Notes on a nanobody against a Shimia acetyltransferase

The surface covered by this nanobody spanned a helix, neighbouring strands and the C-terminal end of its target, a GNAT-family acetyltransferase from Shimia. All structures were computed rather than measured, as was every judgement of whether a change helped, hurt or preserved binding.

Target sequence: MPGFEIQRAVPEQGAALCGLLEAAYQPYRDRGVALPDVTNGLADEIAAGRVWVAMAPTGLFGLLNLSLSLPAAHLINVAVSPVAKGQGVGGALIRFAVRLATDAGCETLDLATHADLCENIALYTHLGWETTDTGVSRVRMTKRLTTL

Starting nanobody: DVQLVESGGGLVQAGGSLRLSCAASGFTISDYNMYWGRQAPGKGREWVSGILADYNVPAYASSVKGRFTISRDNAKNTLYLQMNNLKPEDTALYYCVKPNGSKESLNPNKKRKAYWGQGTQVTVSS

Here is the predicted structure of the unmutated complex.
């Protein structure tokens, strides 16, 4: 059994999820990457039903923010708690997002990441995303989905 | 027999709200991906919003995102569309759609057998 389950976030988890996001992004800030406020708008996203959590008995292991629309879905955010590193949480959340977007009939699953996060760009490239736009601080990537 | 009966349409001023209902019979709505479509006079059919059977995950066309909310009440076997901040361009015949098979794609561009109701008229005056 995996040590966590993916569930829809509830409004009561907002503060804990803000803490998770800050903790997950802190190593990039320590490295000097200029990131925006990663918690901005999270409460509205939870209320809209677009946020999912990887929940373990010991706490929240990860967060997925996913917007479904046709023809394109948007992977808004994926974050893994530092205490859950190495347990496959990020991969499980990404696979869950791909499954939901595919089942909805979306043609693509799109994302943006910081240009200085080469490890993220490499990860998404390995998972079938292709770069579609490269800016100074922002890279946009798209994965084509099988809709049959 | 599968039957879908839409209601809740009407005449409303711009900025107003309506809640559409789609009462389903002949199947259990929680087992199926379902969606709302609309057709404005002289225009083709437009996909508006869908909901996946798995996890009740909603999806929205960009034109209605943030204003419309899809939901269902499994006890009443009824699909809903809450429409807020209505605009004249939302004027259309609204209909709900059940794909033939459970968990079939919401994408209307595929050739698939589907069941739909007769629709309910929404008219938004300026």
């Amino acid at each position: 059994m995996p040590g966590f389950e993916i569930q829809r976030a509830v409004p009561e988890q907002g503060a804990a999820l803000c803490g998770l996001l800050e903790a997950a992004y802190q190593p990039y800030r320590d490295r000097g990457v200029a990131l925006p406020d990663v918690t901005n708008g999270l409460a509205d996203e939870i209320a809209a039903g677009r946020v999912w959590v990887a929940m373990a008995p010991t706490g929240l292991f990860g967060l997925l923010n996913l917007s479904l629309s046709l023809p394109a879905a948007h992977l808004i955010n994926v974050a893994v708690s530092p205490v859950a590193k190495g347990q496959g949480v990020g991969g499980a959340l990404i696979r869950f997002a791909v499954r939901l977007a595919t089942d909805a009939g979306c043609e693509t699953l799109d994302l943006a990441t910081h240009a200085d996060l080469c490890e993220n760009i490499a990860l998404y490239t390995h998972l079938g995303w292709e770069t579609t736009d490269t800016g100074v601080s922002r890279v946009r990537m798209t994965k084509r989905l099988t809709t049959l | 027999d599968v039957q879908l009966v839409e209601s809740g349409g009407g005449l409303v001023q711009a900025g107003g709200s309506l809640r559409l209902s789609c009462a389903a019979s002949g199947f259990t709505i929680s087992d199926y991906n379902m969606y709302w479509g609309r057709q404005a006079p002289g225009k083709g059919r437009e996909w508006v919003s869908g909901i996946l059977a798995d996890y009740n995950v909603p999806a929205y066309a960009s034109s209605v995102k943030g204003r419309f909310t899809i939901s269902r009440d499994n006890a009443k076997n009824t699909l809903y569309l809450q429409m807020n901040n209505l605009k004249p361009e939302d004027t259309a015949l609204y209909y709900c759609v059940k794909p033939n098979g459970s968990k079939e794609s919401l994408n209307p561009n595929k050739k698939r057998k589907a069941y739909w109701g007769q629709g309910t008229q929404v008219t938004v005056s300026s």

Numbering ran sequentially along each chain, not by an antibody scheme. At the start, the binder's CDR2 lay against target Arg8, Trp52, Phe96 and Leu100, its framework met the strand around Leu68, and CDR3 reached Ala104, Gly105 and Thr147. Each design was made from, and compared with, the best so far, called the baseline.

With A59W and K110V, the binder was predicted to bind far less strongly. Its Ala59 in CDR2 had rested on target Leu68, and Lys110 in CDR3 had hydrogen-bonded to target Thr147. No reliable pose emerged, so crowding by tryptophan could not be distinguished from loss of the lysine's bond.

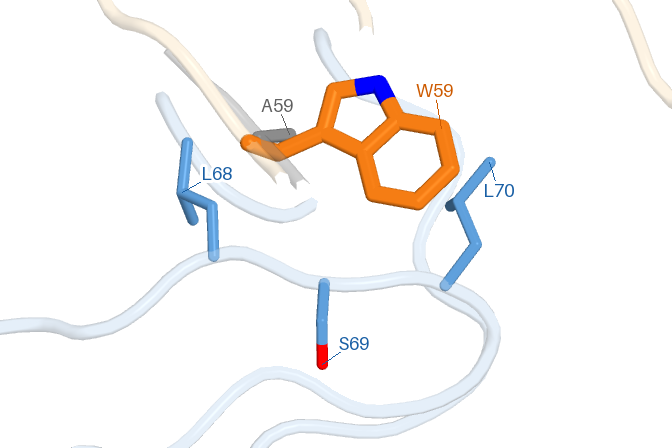
A59W laid onto the earlier pose near target Leu68, Ser69 and Leu70, with the old side chain gray, the new one orange and target residues blue. These views use one predicted model apiece and draw its polar contacts as dashes; the text goes by what most predictions agree on, which may be fewer bonds.

When K103G and N107P were introduced into CDR3, modelled binding was greatly weakened. Binder Lys103 had no steady partner, whereas Asn107 had hydrogen-bonded to the backbone of target Gly105. Proline cannot donate that bond and restricts a loop's shape, but the complex was too uncertain to blame either change.

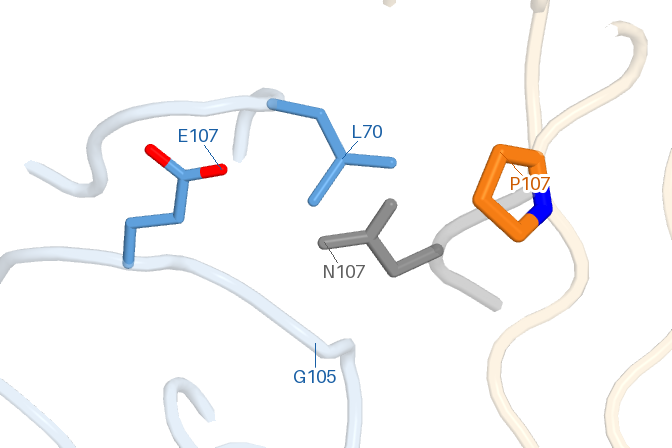
N107P laid onto the earlier pose near target Leu70, Gly105 and Glu107.

After S105L, the binder was expected to hold the target far more loosely. Its CDR3 Ser105 had only grazed target Asp103, Ala104 and Gly105. The variant found no dependable pose, perhaps because leucine was too bulky there.

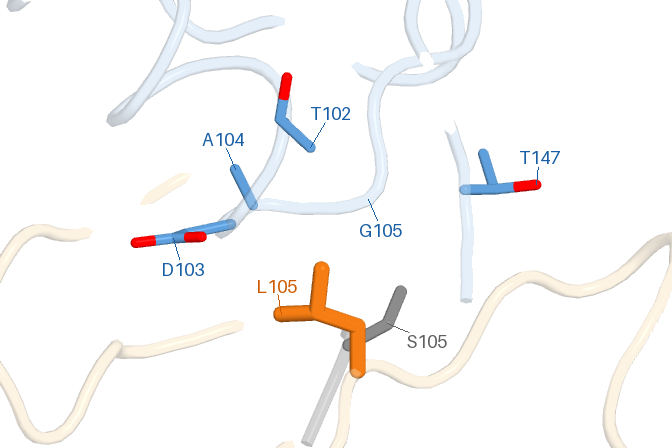
S105L beside target Thr102, Asp103, Ala104, Gly105 and Thr147.

The design with P58I and E104G was predicted to enhance affinity and became the baseline. Ile58 in CDR2 made no steady contact, but Gly104 in CDR3, unlike the glutamate, formed a backbone hydrogen bond to target Asp103. The pose shifted: binder Tyr35 bonded to Asp103's backbone, Asp54 moved away from that like charge, and framework Tyr60 and Lys65 lost their hydrogen bonds. Less negative charge near Asp103 may have helped, though neither change was tested alone.

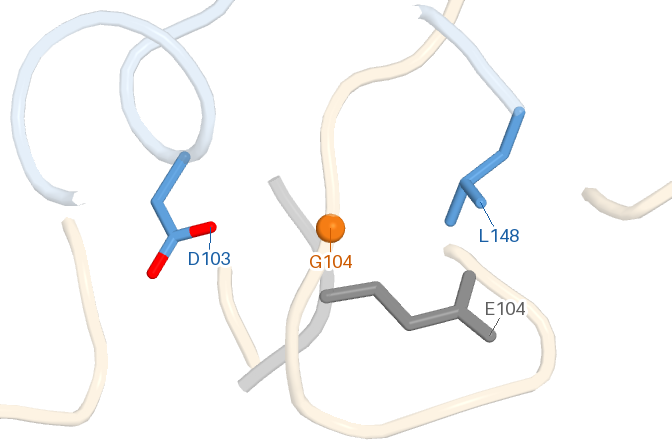
E104G near target Asp103 and Leu148, with the old binder laid onto the new pose.

With Y55D, predicted binding was much weaker. This CDR2 position kept its backbone hydrogen bond to target Arg8 but lost the tyrosine's packing against Trp52 and Phe96. A short, charged side chain was evidently a poor cover for those aromatic rings.

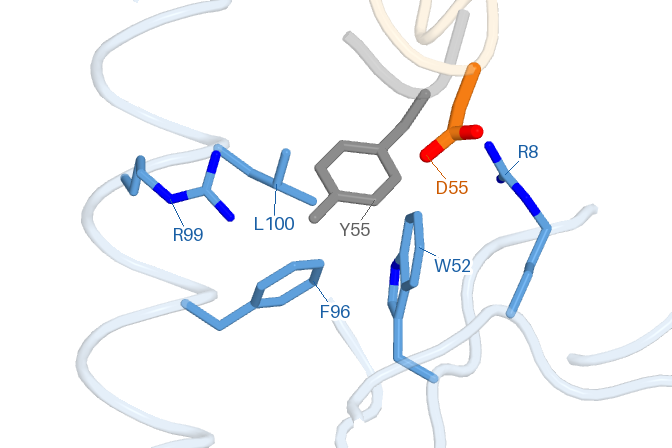
Y55D among target Arg8, Trp52, Phe96, Arg99 and Leu100.

When Y35T and G50R were introduced, computed binding weakened. Arg50 in CDR2 gained packing and a hydrogen bond with target Ala104, but Thr35 in CDR1 lost the tyrosine's bond to the Asp103 backbone. Binder Asp54 also returned to the vicinity of Asp103, so the new contacts apparently failed to cover these costs.

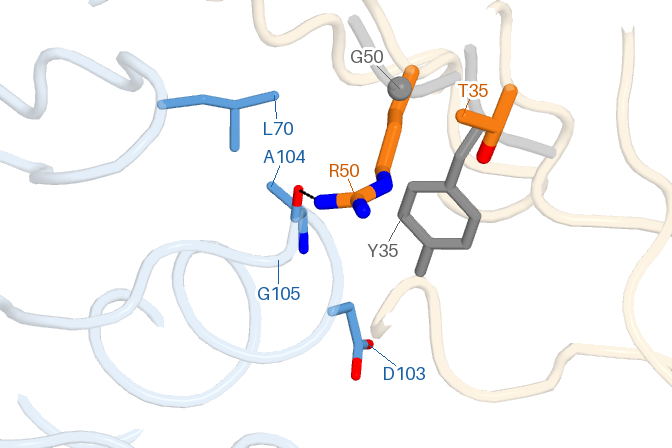
Y35T and G50R near target Leu70, Asp103, Ala104 and Gly105.

After Y55D and V57M, the predicted hold on the target was far looser. Binder Tyr55 and Val57 had together covered target Trp52, Phe96 and Leu100, and no credible pose remained. Since Y55D alone had been so costly, this said little about methionine.

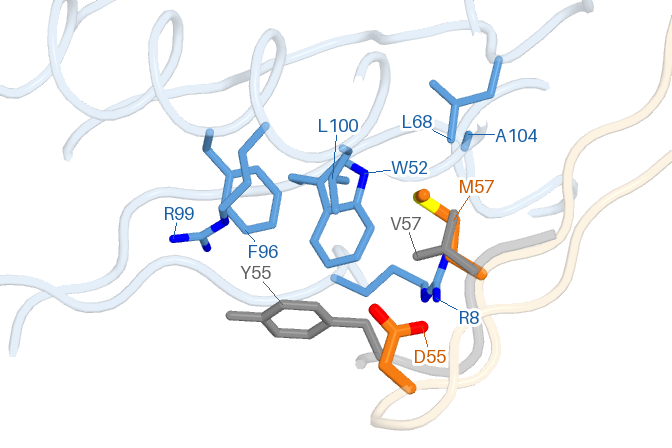
Y55D and V57M laid onto the earlier pose near target Arg8, Trp52, Phe96 and Leu100.

The design with G104W and S105T was modelled as lowering affinity. Binder Trp104 lost the glycine's bond to target Asp103 and found no steady partner. Thr105 still touched target Thr102 but lacked the serine's hydrogen bonds to the backbones of Thr102 and Leu148. Either loss could have mattered.

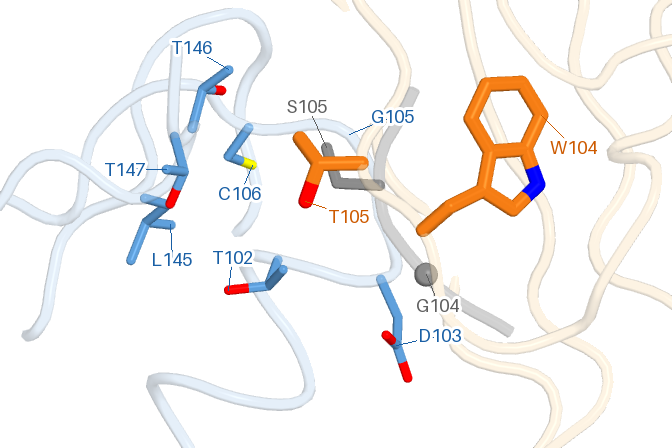
G104W and S105T near target Thr102, Asp103 and Thr147.

With S105L, now made on the shifted baseline, the binder was expected to bind far less strongly. Leucine lay against target Thr147 and gave up the serine's bonds to Thr102 and Leu148. Its poor showing in both backgrounds suggested that this loop position suited a small, polar side chain.

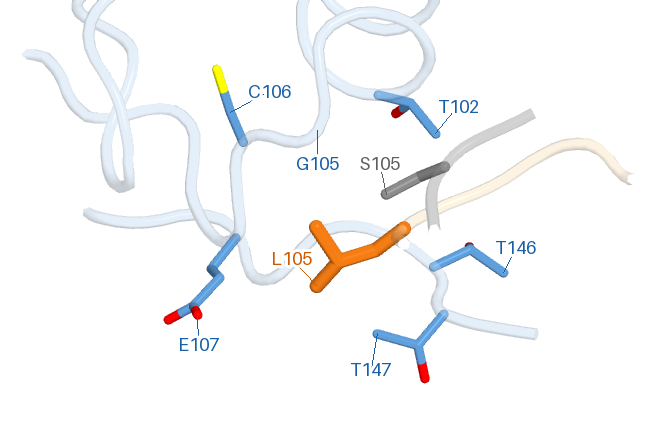
S105L near target Thr102, Gly105, Thr146 and Thr147.

When K103G and G104S were introduced, predicted binding weakened. Binder position 103 only brushed target Asp103 before and after, while Ser104 traded the glycine's backbone bond for glancing contacts with target Thr102, Asp103 and Leu148. That lost bond, or a floppier loop, might have been responsible.

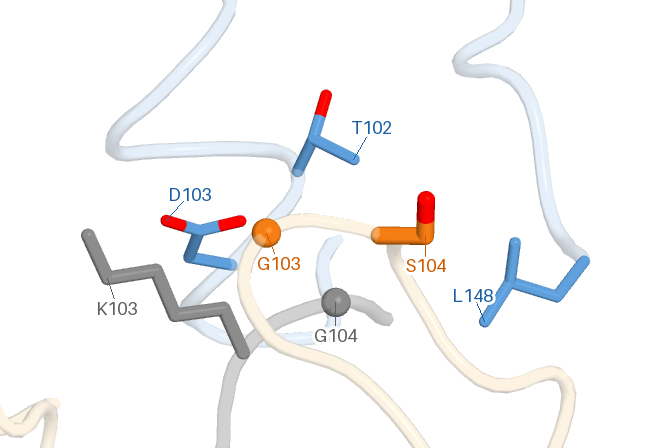
K103G and G104S near target Thr102, Asp103 and Leu148.

After P99R and G104R, the binder was predicted to hold on more tightly, and both changes entered the baseline. Its Arg99 in CDR3 packed against the target's terminal Leu148, where proline had made no steady contact. Arg104 had no steady partner, and both the bond from position 104 to target Asp103 and that from Ser105 to target Thr102 disappeared. Those bonds were thus dispensable here, and the contacts only partly explained the gain.

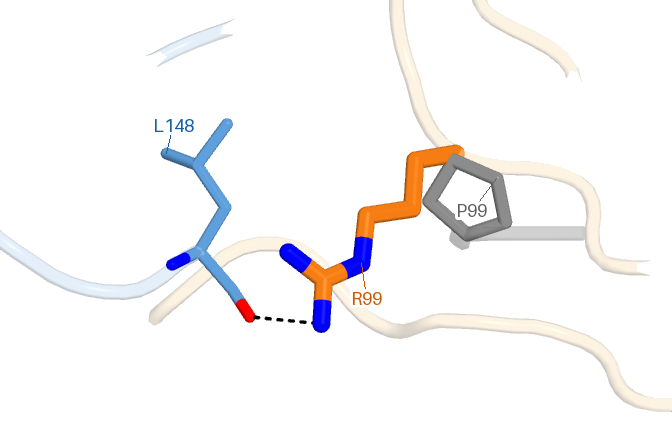
P99R beside target Leu148.

The design with Y35L and I58L was computed to lower affinity. Binder position 58 barely reached target Leu68 with either side chain. Leu35, shorter than tyrosine and without a hydroxyl, lost the bond to the target's Asp103 backbone and the packing on Ala104. As with Y35T, losing the tyrosine seemed the likelier cause, though it was not isolated.

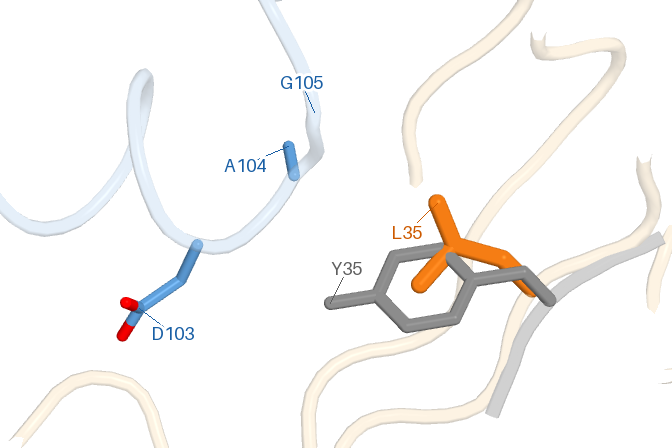
Y35L near target Asp103, Ala104 and Gly105.

With N56I, the binder was predicted to bind much less strongly, and it could not be placed with confidence. Its Asn56 had only skimmed target Arg8, so contacts did not explain the drop. Asparagine can adopt turn conformations that branched isoleucine resists, which may have mattered for CDR2.

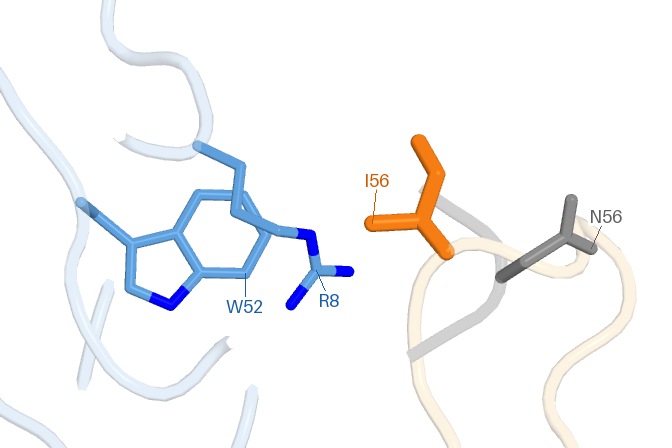
N56I near target Arg8 and Trp52.

When L52A and Y55F were introduced into CDR2, modelled binding was essentially unchanged, and the baseline was kept. Phe55 retained the tyrosine's contacts with target Arg8, Trp52 and Phe96, suggesting that the hydroxyl was unnecessary. Ala52 lost touch with target Ala104, while binder Asn33 gained a hydrogen bond to Asp103, possibly compensating.

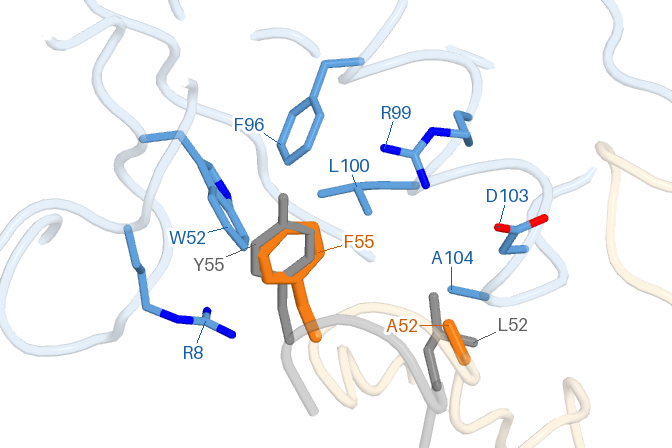
L52A and Y55F near target Arg8, Trp52, Phe96, Asp103 and Ala104.

After D54F, the binder was expected to hold on far more tightly, and this design became the baseline. Asp54 in CDR2 had by then formed a salt bridge with the target's Arg99; phenylalanine instead packed against target Trp52 and Phe96. Binder Tyr55 traded contact with Phe96 for packing on Arg8, and Leu106 settled against target Phe96 and Arg99. Burying aromatic surface appeared to be worth much more than the ion pair.

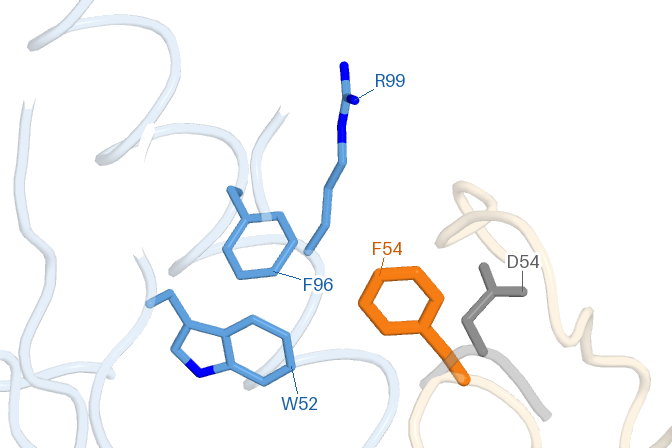
D54F beside target Trp52, Phe96 and Arg99.

The design with R99T was predicted to lower affinity. Threonine lost the binder arginine's packing on target Leu148, despite a new salt bridge between binder Arg112 and target Asp103. This single change supported a role for the long side chain at position 99.

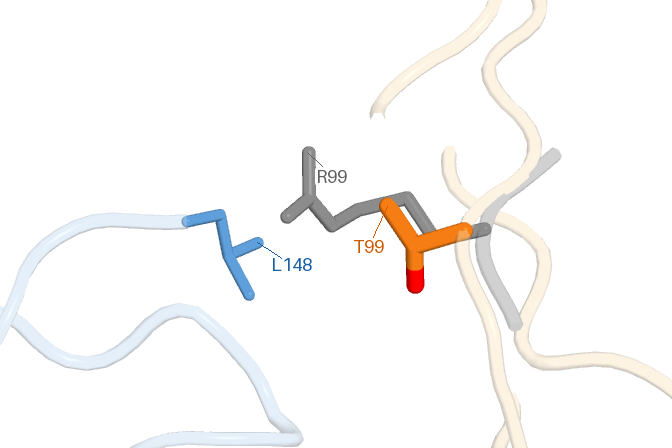
R99T near target Leu148.

With Y55G and R99P, computed binding was far weaker. Binder Gly55 kept the backbone bond to target Arg8 but had no side chain to cover Arg8 or Trp52, and Pro99 did not reach Leu148. The pose shifted, and binder Leu106 came away from target Phe96, Arg99 and Leu100. Both changes plausibly contributed.

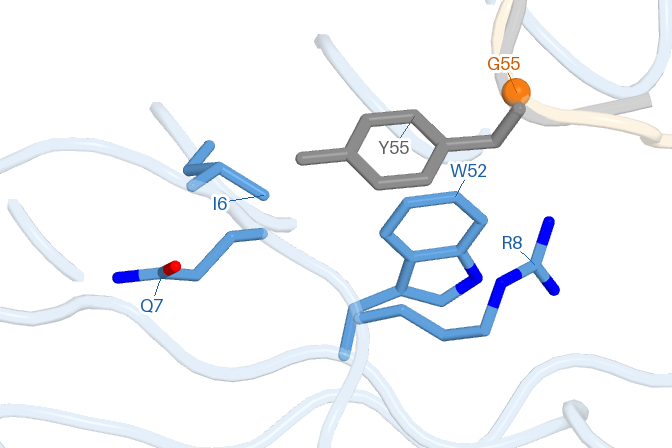
Y55G near target Ile6, Gln7, Arg8 and Trp52.

When Y55R and N107G were introduced, predicted binding stayed about the same, and the baseline stood. Binder Arg55 kept the backbone bond to target Arg8 and still lay against Trp52, suggesting that a long side chain with a flat end could stand in for a ring. Position 107 barely met target Asp103 either way.

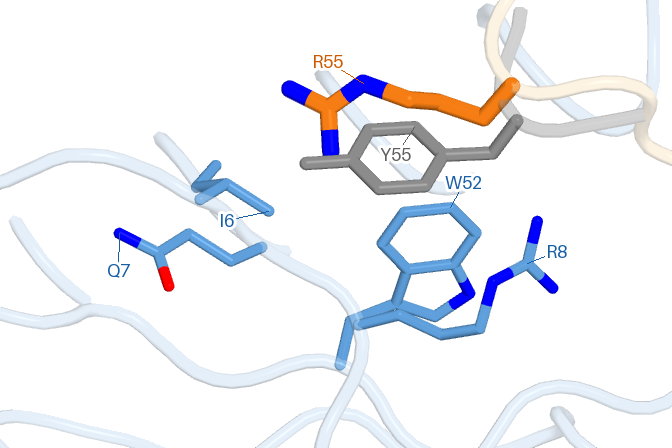
Y55R near target Ile6, Gln7, Arg8 and Trp52.

The best design overall carried D54F, P58I, P99R and E104R. It was predicted to bind far better than the starting nanobody, with a confidently modelled interface.

Final nanobody: DVQLVESGGGLVQAGGSLRLSCAASGFTISDYNMYWGRQAPGKGREWVSGILAFYNVIAYASSVKGRFTISRDNAKNTLYLQMNNLKPEDTALYYCVKRNGSKRSLNPNKKRKAYWGQGTQVTVSS

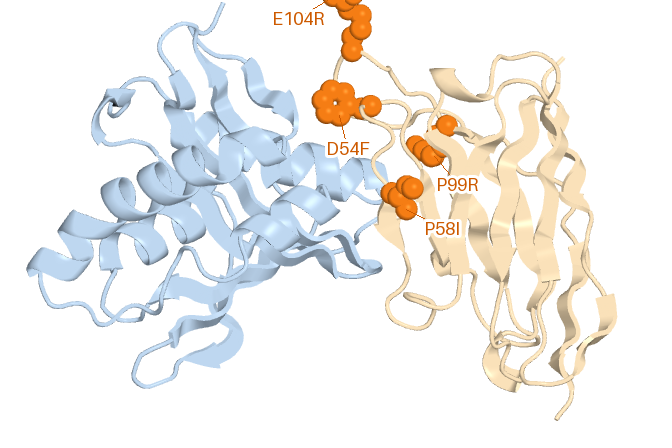
The whole final complex, with the target pale blue, the binder pale orange and side chains that differ from the start as orange spheres.

Above all, the predictions favored covering the target's hydrophobic patch of Trp52, Phe96 and Leu100. Binder Phe54, Val57 and Leu106 did this, with the aromatic ring at 54 giving the clearest gain. Position 55 bonded through its backbone to target Arg8 and appeared to need a side chain large enough to lie on Trp52: tyrosine, or phenylalanine or arginine in paired changes.

Elsewhere, the models favored a long arginine at binder position 99 against target Leu148 and, less certainly, tyrosine at 35 to reach the Asp103 backbone. Binder Leu52 touched target Asp103 and Trp47 touched Leu148, while Ala59, Tyr60, Ser62 and Lys65 held the target strand at Ser69 and Leu70, largely through hydrogen bonds. Ile58 and Arg104 were never shown to help on their own.

The predictions argued against aspartate at binder positions 54 and 55, isoleucine at 56, threonine at 99 and leucine at 105, and probably against glycine at 55. New polar contacts did not make up for lost packing in the modelled ranking.